User: Which surface of the target does the binder cover? The target is an RNA polymerase sigma-70 region 2 domain-containing protein from Dictyobacter, and the binder is an antibody Fv.

Target: MNPIKTVDIMQLTNDFEKTFVEIEHVYRPRFQNVVYCLIGNTQATEEILNEIFSRAYNMLGQCSAIQLKRINVDQWLCTLALNVTNTWLSTHANLIYDTTSLSSLAS

Starting Fv: VH: QVQLVQSGAEVKKPGASVKVSCKASGYDFTSRAINWVRQAPGQGLEWMGNIRTYYGRVNYNEKFKNRVTMTRDTSTSTVYMELSSLRSEDTAVYYCARRKRGSLDYWGQGTLVTVSS VL: DIVMTQSPDSLAVSLGERATINCKSSQSLDQPLLGQPGLTWYQQKPGQPPKLLIYWASTRHSGVPDRFSGSGSGTDFTLTISSLQAEDVAVYYCQNYFDVPLTFGGGTKVEIK

This is the structural model for those sequences.
Amino acid sequence: MNPIKTVDIMQLTNDFEKTFVEIEHVYRPRFQNVVYCLIGNTQATEEILNEIFSRAYNMLGQCSAIQLKRINVDQWLCTLALNVTNTWLSTHANLIYDTTSLSSLAS
Amino acid sequence: QVQLVQSGAEVKKPGASVKVSCKASGYDFTSRAINWVRQAPGQGLEWMGNIRTYYGRVNYNEKFKNRVTMTRDTSTSTVYMELSSLRSEDTAVYYCARRKRGSLDYWGQGTLVTVSS
Amino acid sequence: DIVMTQSPDSLAVSLGERATINCKSSQSLDQPLLGQPGLTWYQQKPGQPPKLLIYWASTRHSGVPDRFSGSGSGTDFTLTISSLQAEDVAVYYCQNYFDVPLTFGGGTKVEIK
Repeated sequence: MNPIKTVDIMQLTNDFEKTFVEIEHVYRPRFQNVVYCLIGNTQATEEILNEIFSRAYNMLGQCSAIQLKRINVDQWLCTLALNVTNTWLSTHANLIYDTTSLSSLAS
Repeated sequence: QVQLVQSGAEVKKPGASVKVSCKASGYDFTSRAINWVRQAPGQGLEWMGNIRTYYGRVNYNEKFKNRVTMTRDTSTSTVYMELSSLRSEDTAVYYCARRKRGSLDYWGQGTLVTVSS
Repeated sequence: DIVMTQSPDSLAVSLGERATINCKSSQSLDQPLLGQPGLTWYQQKPGQPPKLLIYWASTRHSGVPDRFSGSGSGTDFTLTISSLQAEDVAVYYCQNYFDVPLTFGGGTKVEIK
């Protein structure tokens, strides 16, 4: 399923903080639902989400306009969410419930 | 002209707290995060954390996480860094700096905090 | 945490000669998505705050003279001053801008020989 594109990504070059807040607003609820289904713990879900958006903030904050035109931000965010969640799960192996659900973030 | 102007030097005793201000001008204050970096006398630079000025969200270096608080006041375009439970090794110049494109492109003049008994 | 190691600690160079400063990171600073490393260089003169010189390993900040250049990728980076001027006497710092905490190198003091 393709996400609804409601954020002008190119505004990251002009108005980074506000634009990033809009990105997080769009994507956080989507990632929250999937991560919570995998983890089953509200506190852990919030930790994972905070890490996802902290990493996204740092990396998008370094992008030039040329780099932003090149990337599919939706696909990139989904890949990042998978990577962060997998890292968390590998350090908390007793909370792994269904690893196949992580692939739904990438599709 | 982008400008970051910091509060003046402070002398503190061990165990006290210090709050350093950094007033931004010459750009849209909420468009860029502010970072805090310190430098002990004769030493290198140490990143303490940042504050995202639009929502006030913070990201602290784990070393300082339990002692540092960063806040901002959008009505005055000012960020604050408070460091508690001061020790002599916290004697340093504290800088605020604006984040842009993988860099800290504008820096405040620095605030010397001296911790001595 | 990413450890940034600079060498040498100090460097004496004759006016008009080349100065070379090395910076090594404990892990790769390559940013596959961005295509440019998360490595930044600063200049600091006594009693002044640091000034941005180069970001993304090789991109000069606005107003930085052409004699300053940066290069490198992965874990090994270099700042070069092609023809040292008197006003270039300073301490130079590299910074990891790849991941938090945004760690700095220990600095390299550049002096006139």

Model: A mostly helical surface, mixing charged and polar side chains with hydrophobic ones. The starting Fv has no reliable placement on it. All structures and outcomes here are model predictions, plausible but untested by experiment. HC and LC mark the antibody's heavy and light chains, each numbered sequentially, and the parent is the best design so far.

User: What do HC A33N, HC R52E and LC L34F do?

Model: The predicted effect is negative. Neither parent nor variant docks reliably, so contacts cannot explain how these CDR-H1, H2 and L1 changes act.

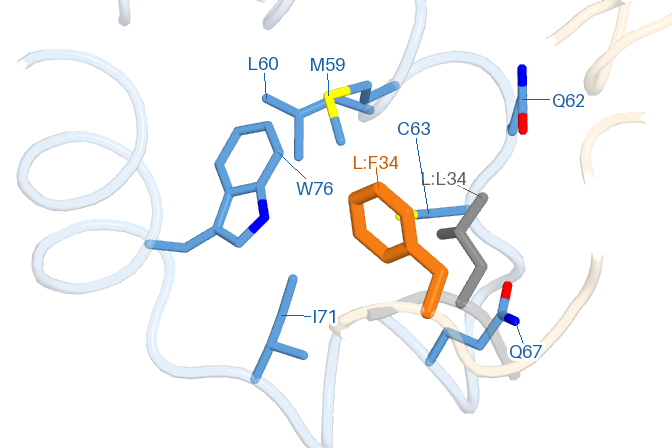
LC L34F near target M59, Q62 and W76, with the old side chain gray, the new one orange and target residues blue. Dashes in these pictures mark polar contacts in a single prediction; only those that persist from model to model count as bonds in the text.

User: And LC D99T?

Model: This variant outperforms in silico and becomes the parent. The Fv now has a defined pose, with LC T99 in CDR-L3 grazing target N58. So light a contact explains little, but shedding a negative charge may help beside a helix that carries target E51.

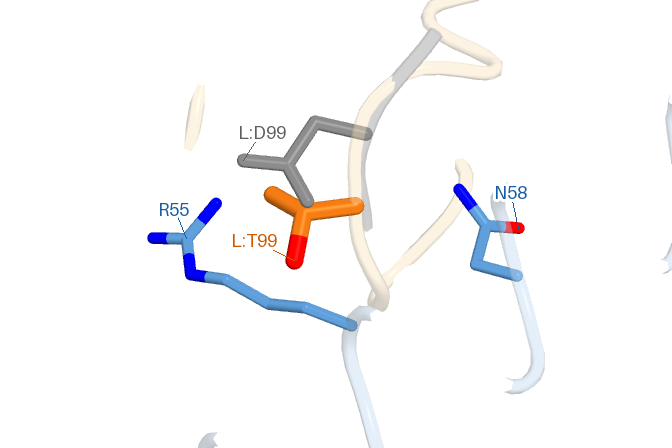
LC D99T with target R55 and N58.

User: What about HC R32G, LC L34I and LC Y97R?

Model: The variant is expected to be a weaker binder, and its pose is uncertain. In the parent, HC R32 hydrogen-bonds to the target's T13 backbone, LC L34 rests against target M59 and Q62, and the LC Y97 backbone bonds to target N58 and Q62. Any of the changes could be responsible.

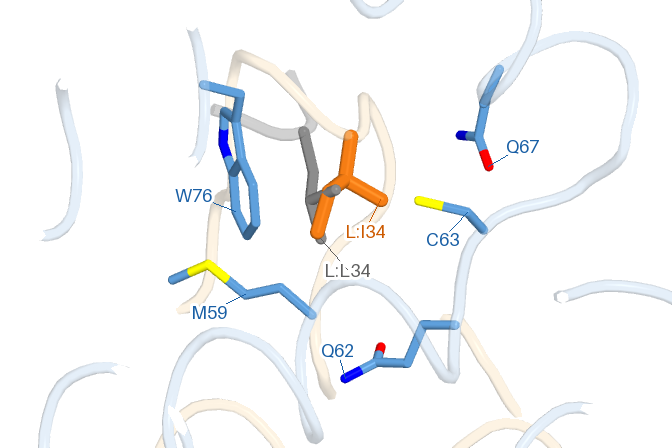
LC L34I with target M59, Q62 and C63.

User: What does LC Q31E do alone?

Model: It underperforms in silico. LC Q31 in CDR-L1 lies against target M59 and hydrogen-bonds to Q62, while the variant has no dependable pose. Glutamate adds charge and lacks the amide's hydrogen-bond donor, which may suit this arrangement poorly.

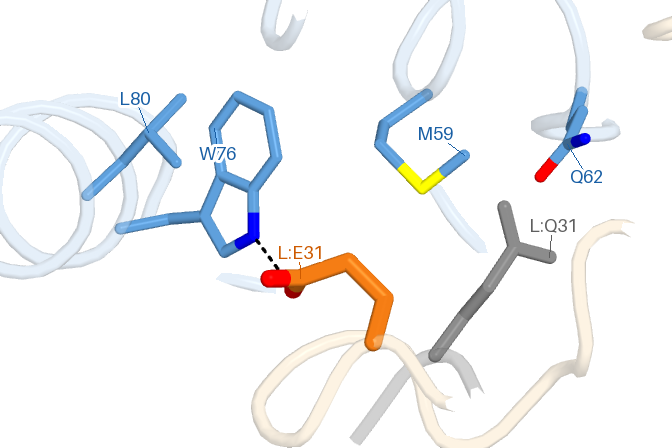
LC Q31E with target M59, Q62 and W76.

User: How about LC Q36L, Y97W and V100T?

Model: The predicted effect is neutral, so the parent stays. Position 36 skims target Q67 either way, and position 100 loses a faint contact with target S54. Tryptophan gives up tyrosine's packing against target Q62 but keeps the backbone bonds to N58 and Q62, which may matter more.

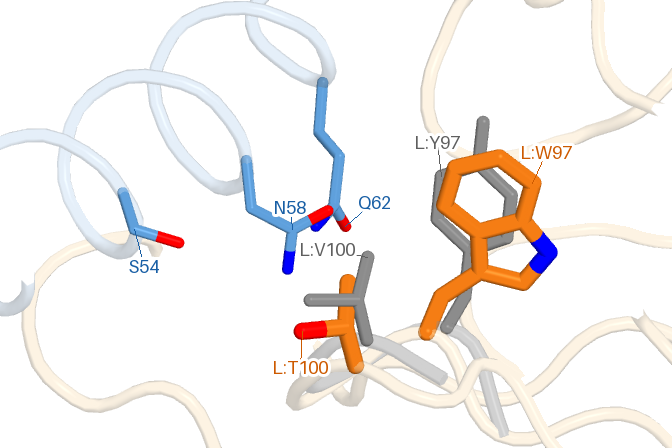
LC Y97W and V100T with target S54, N58 and Q62.

User: And HC R32H with LC G38Q?

Model: A weaker binder is expected, with no reliable placement. Histidine may be too short to replace arginine's bond to the target's T13 backbone. LC G38 has no consistent contact to lose, though a new side chain there could also contribute.

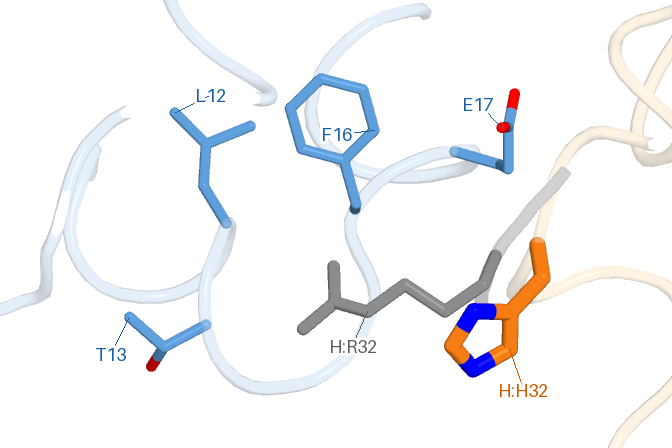
HC R32H with target T13, F16 and E17.

User: What follows from HC R52L, LC Q31N and LC Y97F?

Model: The predicted effect is strongly negative, and docking becomes uncertain. All change interface residues. HC R52 lies against target E17 and Y57, where leucine cannot complement the acid's charge. Asparagine shortens the LC amide that reaches target Q62, and phenylalanine removes a hydroxyl near that same residue. Their effects cannot be separated.

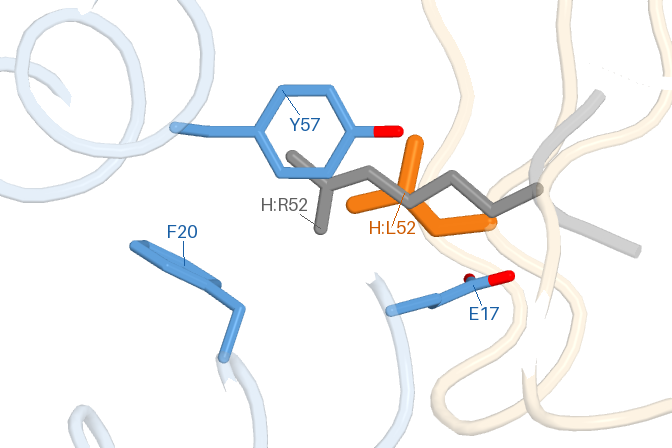
HC R52L with target E17, F20 and Y57.

User: What about HC S31N and Y54D?

Model: This pair underperforms badly in silico and leaves no clear pose. HC S31 brushes target N14 through E17, and HC Y54 leans on target E17 and K18. Replacing that ring with an acid beside E17 plausibly costs packing and adds repulsion, though neither change appears alone.

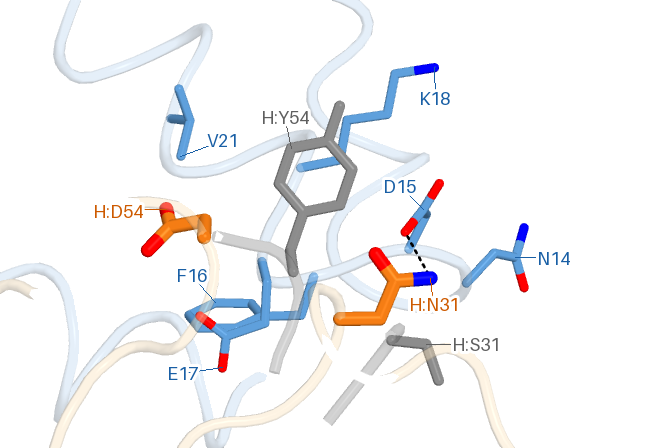
HC S31N and Y54D with target D15, E17 and K18.

User: And LC L33E, Y97W and V100T?

Model: Predicted binding is about unchanged, and the parent stays. LC L33 nestles among target M59, W76, T79 and L80, whereas glutamate keeps only the packing with W76. Position 97 retains its backbone bonds, position 100 still grazes target S54, and HC R52 gains target F20. Leucine's hydrophobic contacts seem dispensable in this combination.

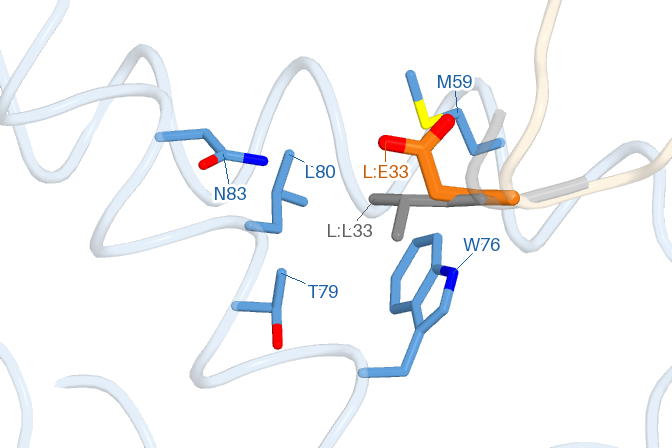
LC L33E with target M59, W76, T79 and L80.

User: What if LC L33E comes with LC Q36L and G38Q?

Model: The variant performs on a par with the parent in silico and is not kept. LC E33 only skims target W76, while LC L36 settles against target Q67 and LC Q38 against Q62. Gains elsewhere, such as HC Y54 meeting target V21, may be offset by losses, including the LC W56 hydrogen bond to target Q62.

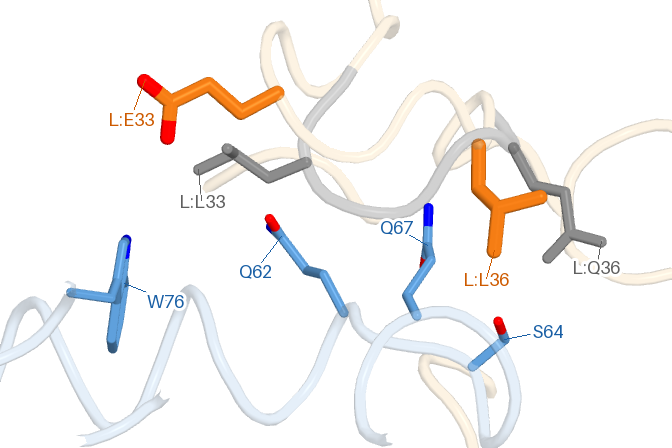
LC L33E and Q36L with target Q62, Q67 and W76, the old binder laid onto the new pose.

User: How does HC Y55S with LC G38Q fare?

Model: It is expected to be a much stronger binder and becomes the parent. Serine in CDR-H2 mostly withdraws from target V21, which HC Y54 now covers. LC Q38 reaches target Q62, and LC L34 trades target M59 for C63 and Q67. Less bulk on one loop and more reach on another may seat the Fv better, but neither change earns the credit alone.

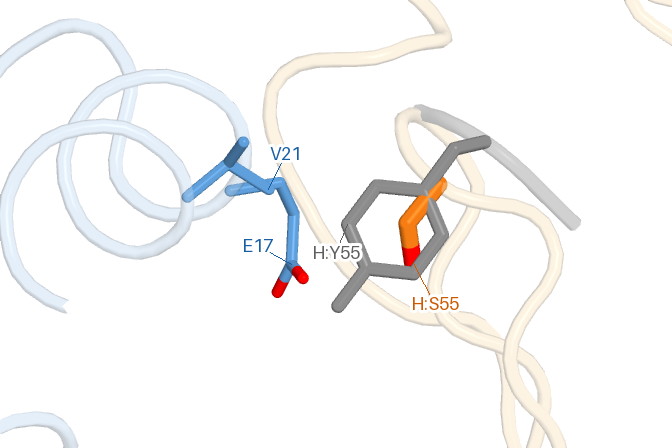
HC Y55S with target E17 and V21.

User: And LC L33E, L34I and Q36L?

Model: The predicted effect is positive, and all are carried forward. LC E33 hydrogen-bonds to target W76, whose indole NH can donate to a carboxylate. LC I34 preserves leucine's contacts with target Q62, C63 and Q67, and LC L36 replaces a hydrogen bond to Q67 with packing. The new W76 bond is one possible source of the gain.

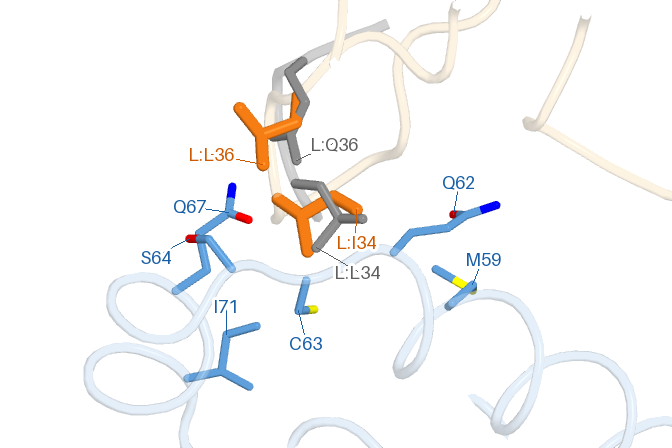
LC L34I and Q36L with target Q62, C63 and Q67.

User: What about HC R52H, LC G35S and LC T99L?

Model: In silico this variant underperforms by a wide margin, with no trustworthy pose. Histidine lacks arginine's reach and dependable charge beside target E17 and Y57. LC G35 and T99 only brush target Q67 and N58, but larger replacements could still disturb their loops.

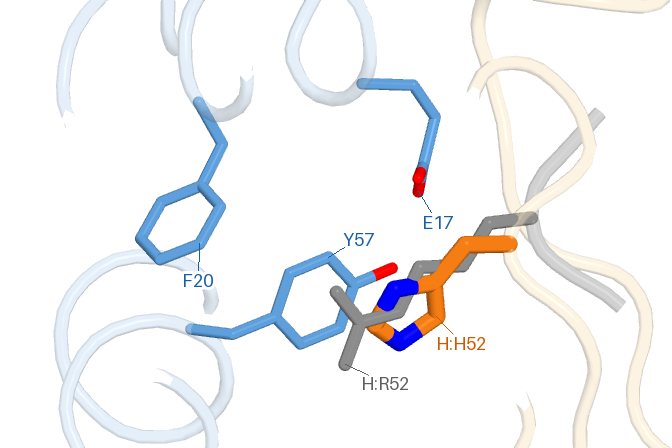
HC R52H with target E17, F20 and Y57.

User: And LC Q31E with LC Y97W?

Model: A much weaker binder is expected. LC E31 exchanges target Q62 for a hydrogen bond to W76, and LC W97 adds a backbone bond to target N58. However, HC S31 loses its backbone bonds to target F16 and E17, and LC I34 leaves target Q62. These losses may outweigh the new bonds.

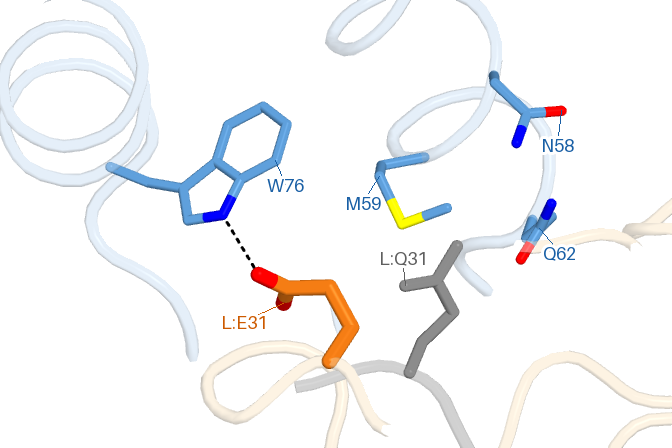
LC Q31E with target M59, Q62 and W76.

User: What does LC Y97W do by itself?

Model: Its predicted effect is negative. Position 97 keeps its backbone bond to target Q62, but neighbouring LC F98 loses its own, while LC W56 gains packing there. The larger ring may nudge CDR-L3 out of position.

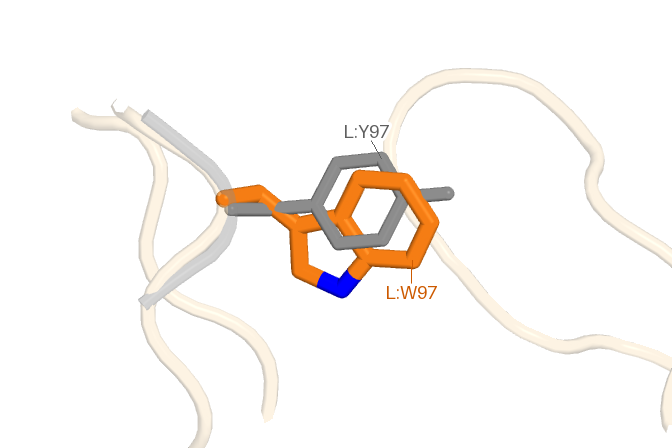
LC Y97W, with no target residue close enough to be drawn.

User: How about HC D28T with LC Q31E?

Model: The variant falls far short of the parent in silico. Threonine removes a negative charge near target D15, which should help, but makes no lasting contact. LC E31 keeps target M59 and loses Q62, as does LC I34, while LC W56 loses target C63. The loosened LC contacts may dominate.

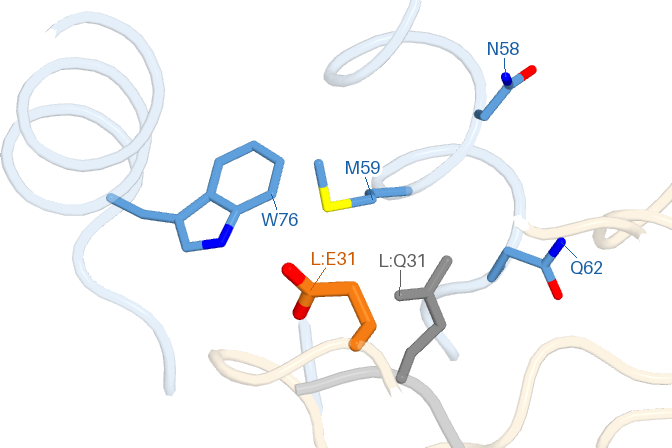
LC Q31E with target M59, Q62 and W76.

User: And HC R32K, HC R52Q and LC E33Q?

Model: The predicted effect is sharply negative. HC K32 loses the bond to the target's T13 backbone, HC Q52 keeps target Y57 but loses E17, and HC S31 loses its backbone bonds. LC Q33 still bonds to target W76, so the HC changes look the likelier cause.

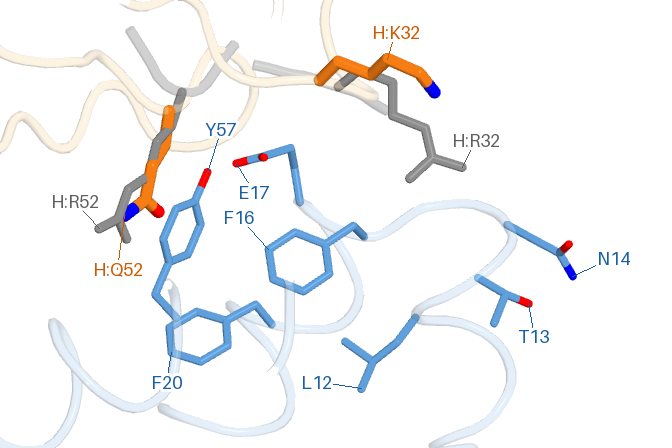
HC R52Q and R32K with target T13, E17 and Y57.

User: What about HC R99Q, HC K100H and LC Q31E?

Model: This variant outperforms in silico and becomes the parent. The pose shifts. In CDR-H3, Q99 hydrogen-bonds to target N58 where arginine bonded to Y57, and position 100 still makes no regular contact. LC E31 switches its hydrogen bond from target Q62 to W76. HC R52 gains a salt bridge to target E24 and HC D28 escapes target D15, although HC S31 loses contacts and new like-charge pairs appear. Since LC Q31E otherwise occurs only in variants that underperform, its fit probably depends on the accompanying CDR-H3 changes.

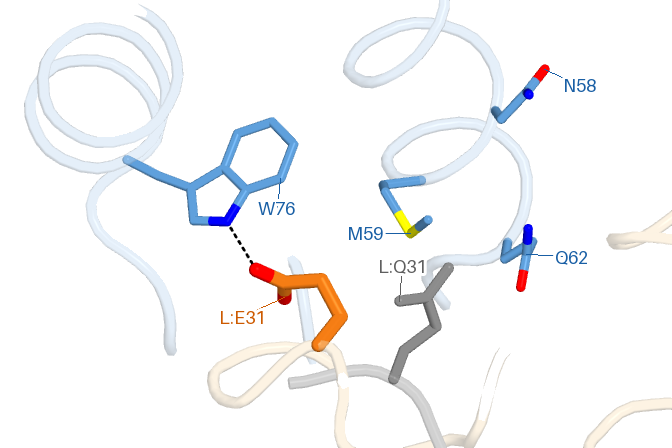
LC Q31E with target N58, M59, Q62 and W76.

User: Which design is best overall?

Model: That last variant, which is expected to be a much stronger binder than the start and has a confidently modelled interface. It carries HC Y55S, R99Q and K100H, plus LC Q31E, L33E, L34I, Q36L, G38Q and D99T.

Final Fv: VH: QVQLVQSGAEVKKPGASVKVSCKASGYDFTSRAINWVRQAPGQGLEWMGNIRTYSGRVNYNEKFKNRVTMTRDTSTSTVYMELSSLRSEDTAVYYCARQHRGSLDYWGQGTLVTVSS VL: DIVMTQSPDSLAVSLGERATINCKSSQSLDEPEIGLPQLTWYQQKPGQPPKLLIYWASTRHSGVPDRFSGSGSGTDFTLTISSLQAEDVAVYYCQNYFTVPLTFGGGTKVEIK

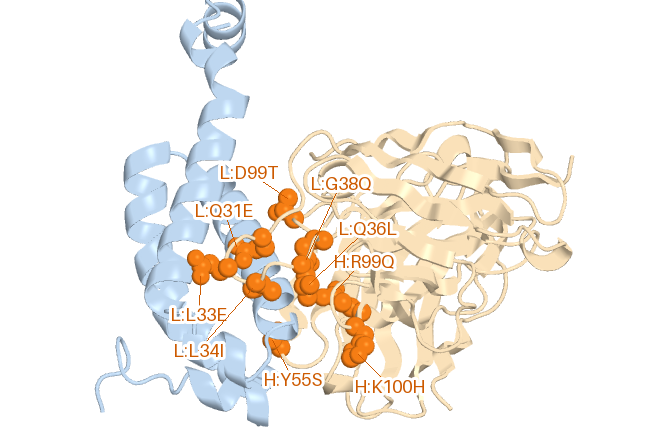
The final complex, with the target pale blue, the binder pale orange and side chains that differ from the start as orange spheres.

User: What does this target want from a binder?

Model: The predictions favor positive charge facing its acids: HC R52 and R57 pair with target E24, and HC K65 with target E47. They also favor an aromatic at HC 54, over target E17, K18 and V21.

Along the central helix, they favor neutral hydrogen-bonding side chains: LC T99 for target E51, HC Q99 for target N58, and LC Q38 and W56 for target Q62. Hydrophobic LC F98 and V100 cover target R55 and S54, and LC I34 covers target M59 and C63. Around target W76, LC E33 supplies packing and LC E31 a hydrogen-bond acceptor, the latter favored only alongside the altered CDR-H3.

The predictions argue against LC D99 in the starting context and against LC Y97W alone. Replacing HC R32, R52 or Y54 also looks risky, though those changes always come with others. Like charges remain between HC R57 and target R28, and between HC E62 and target E47, and adding more is probably best avoided.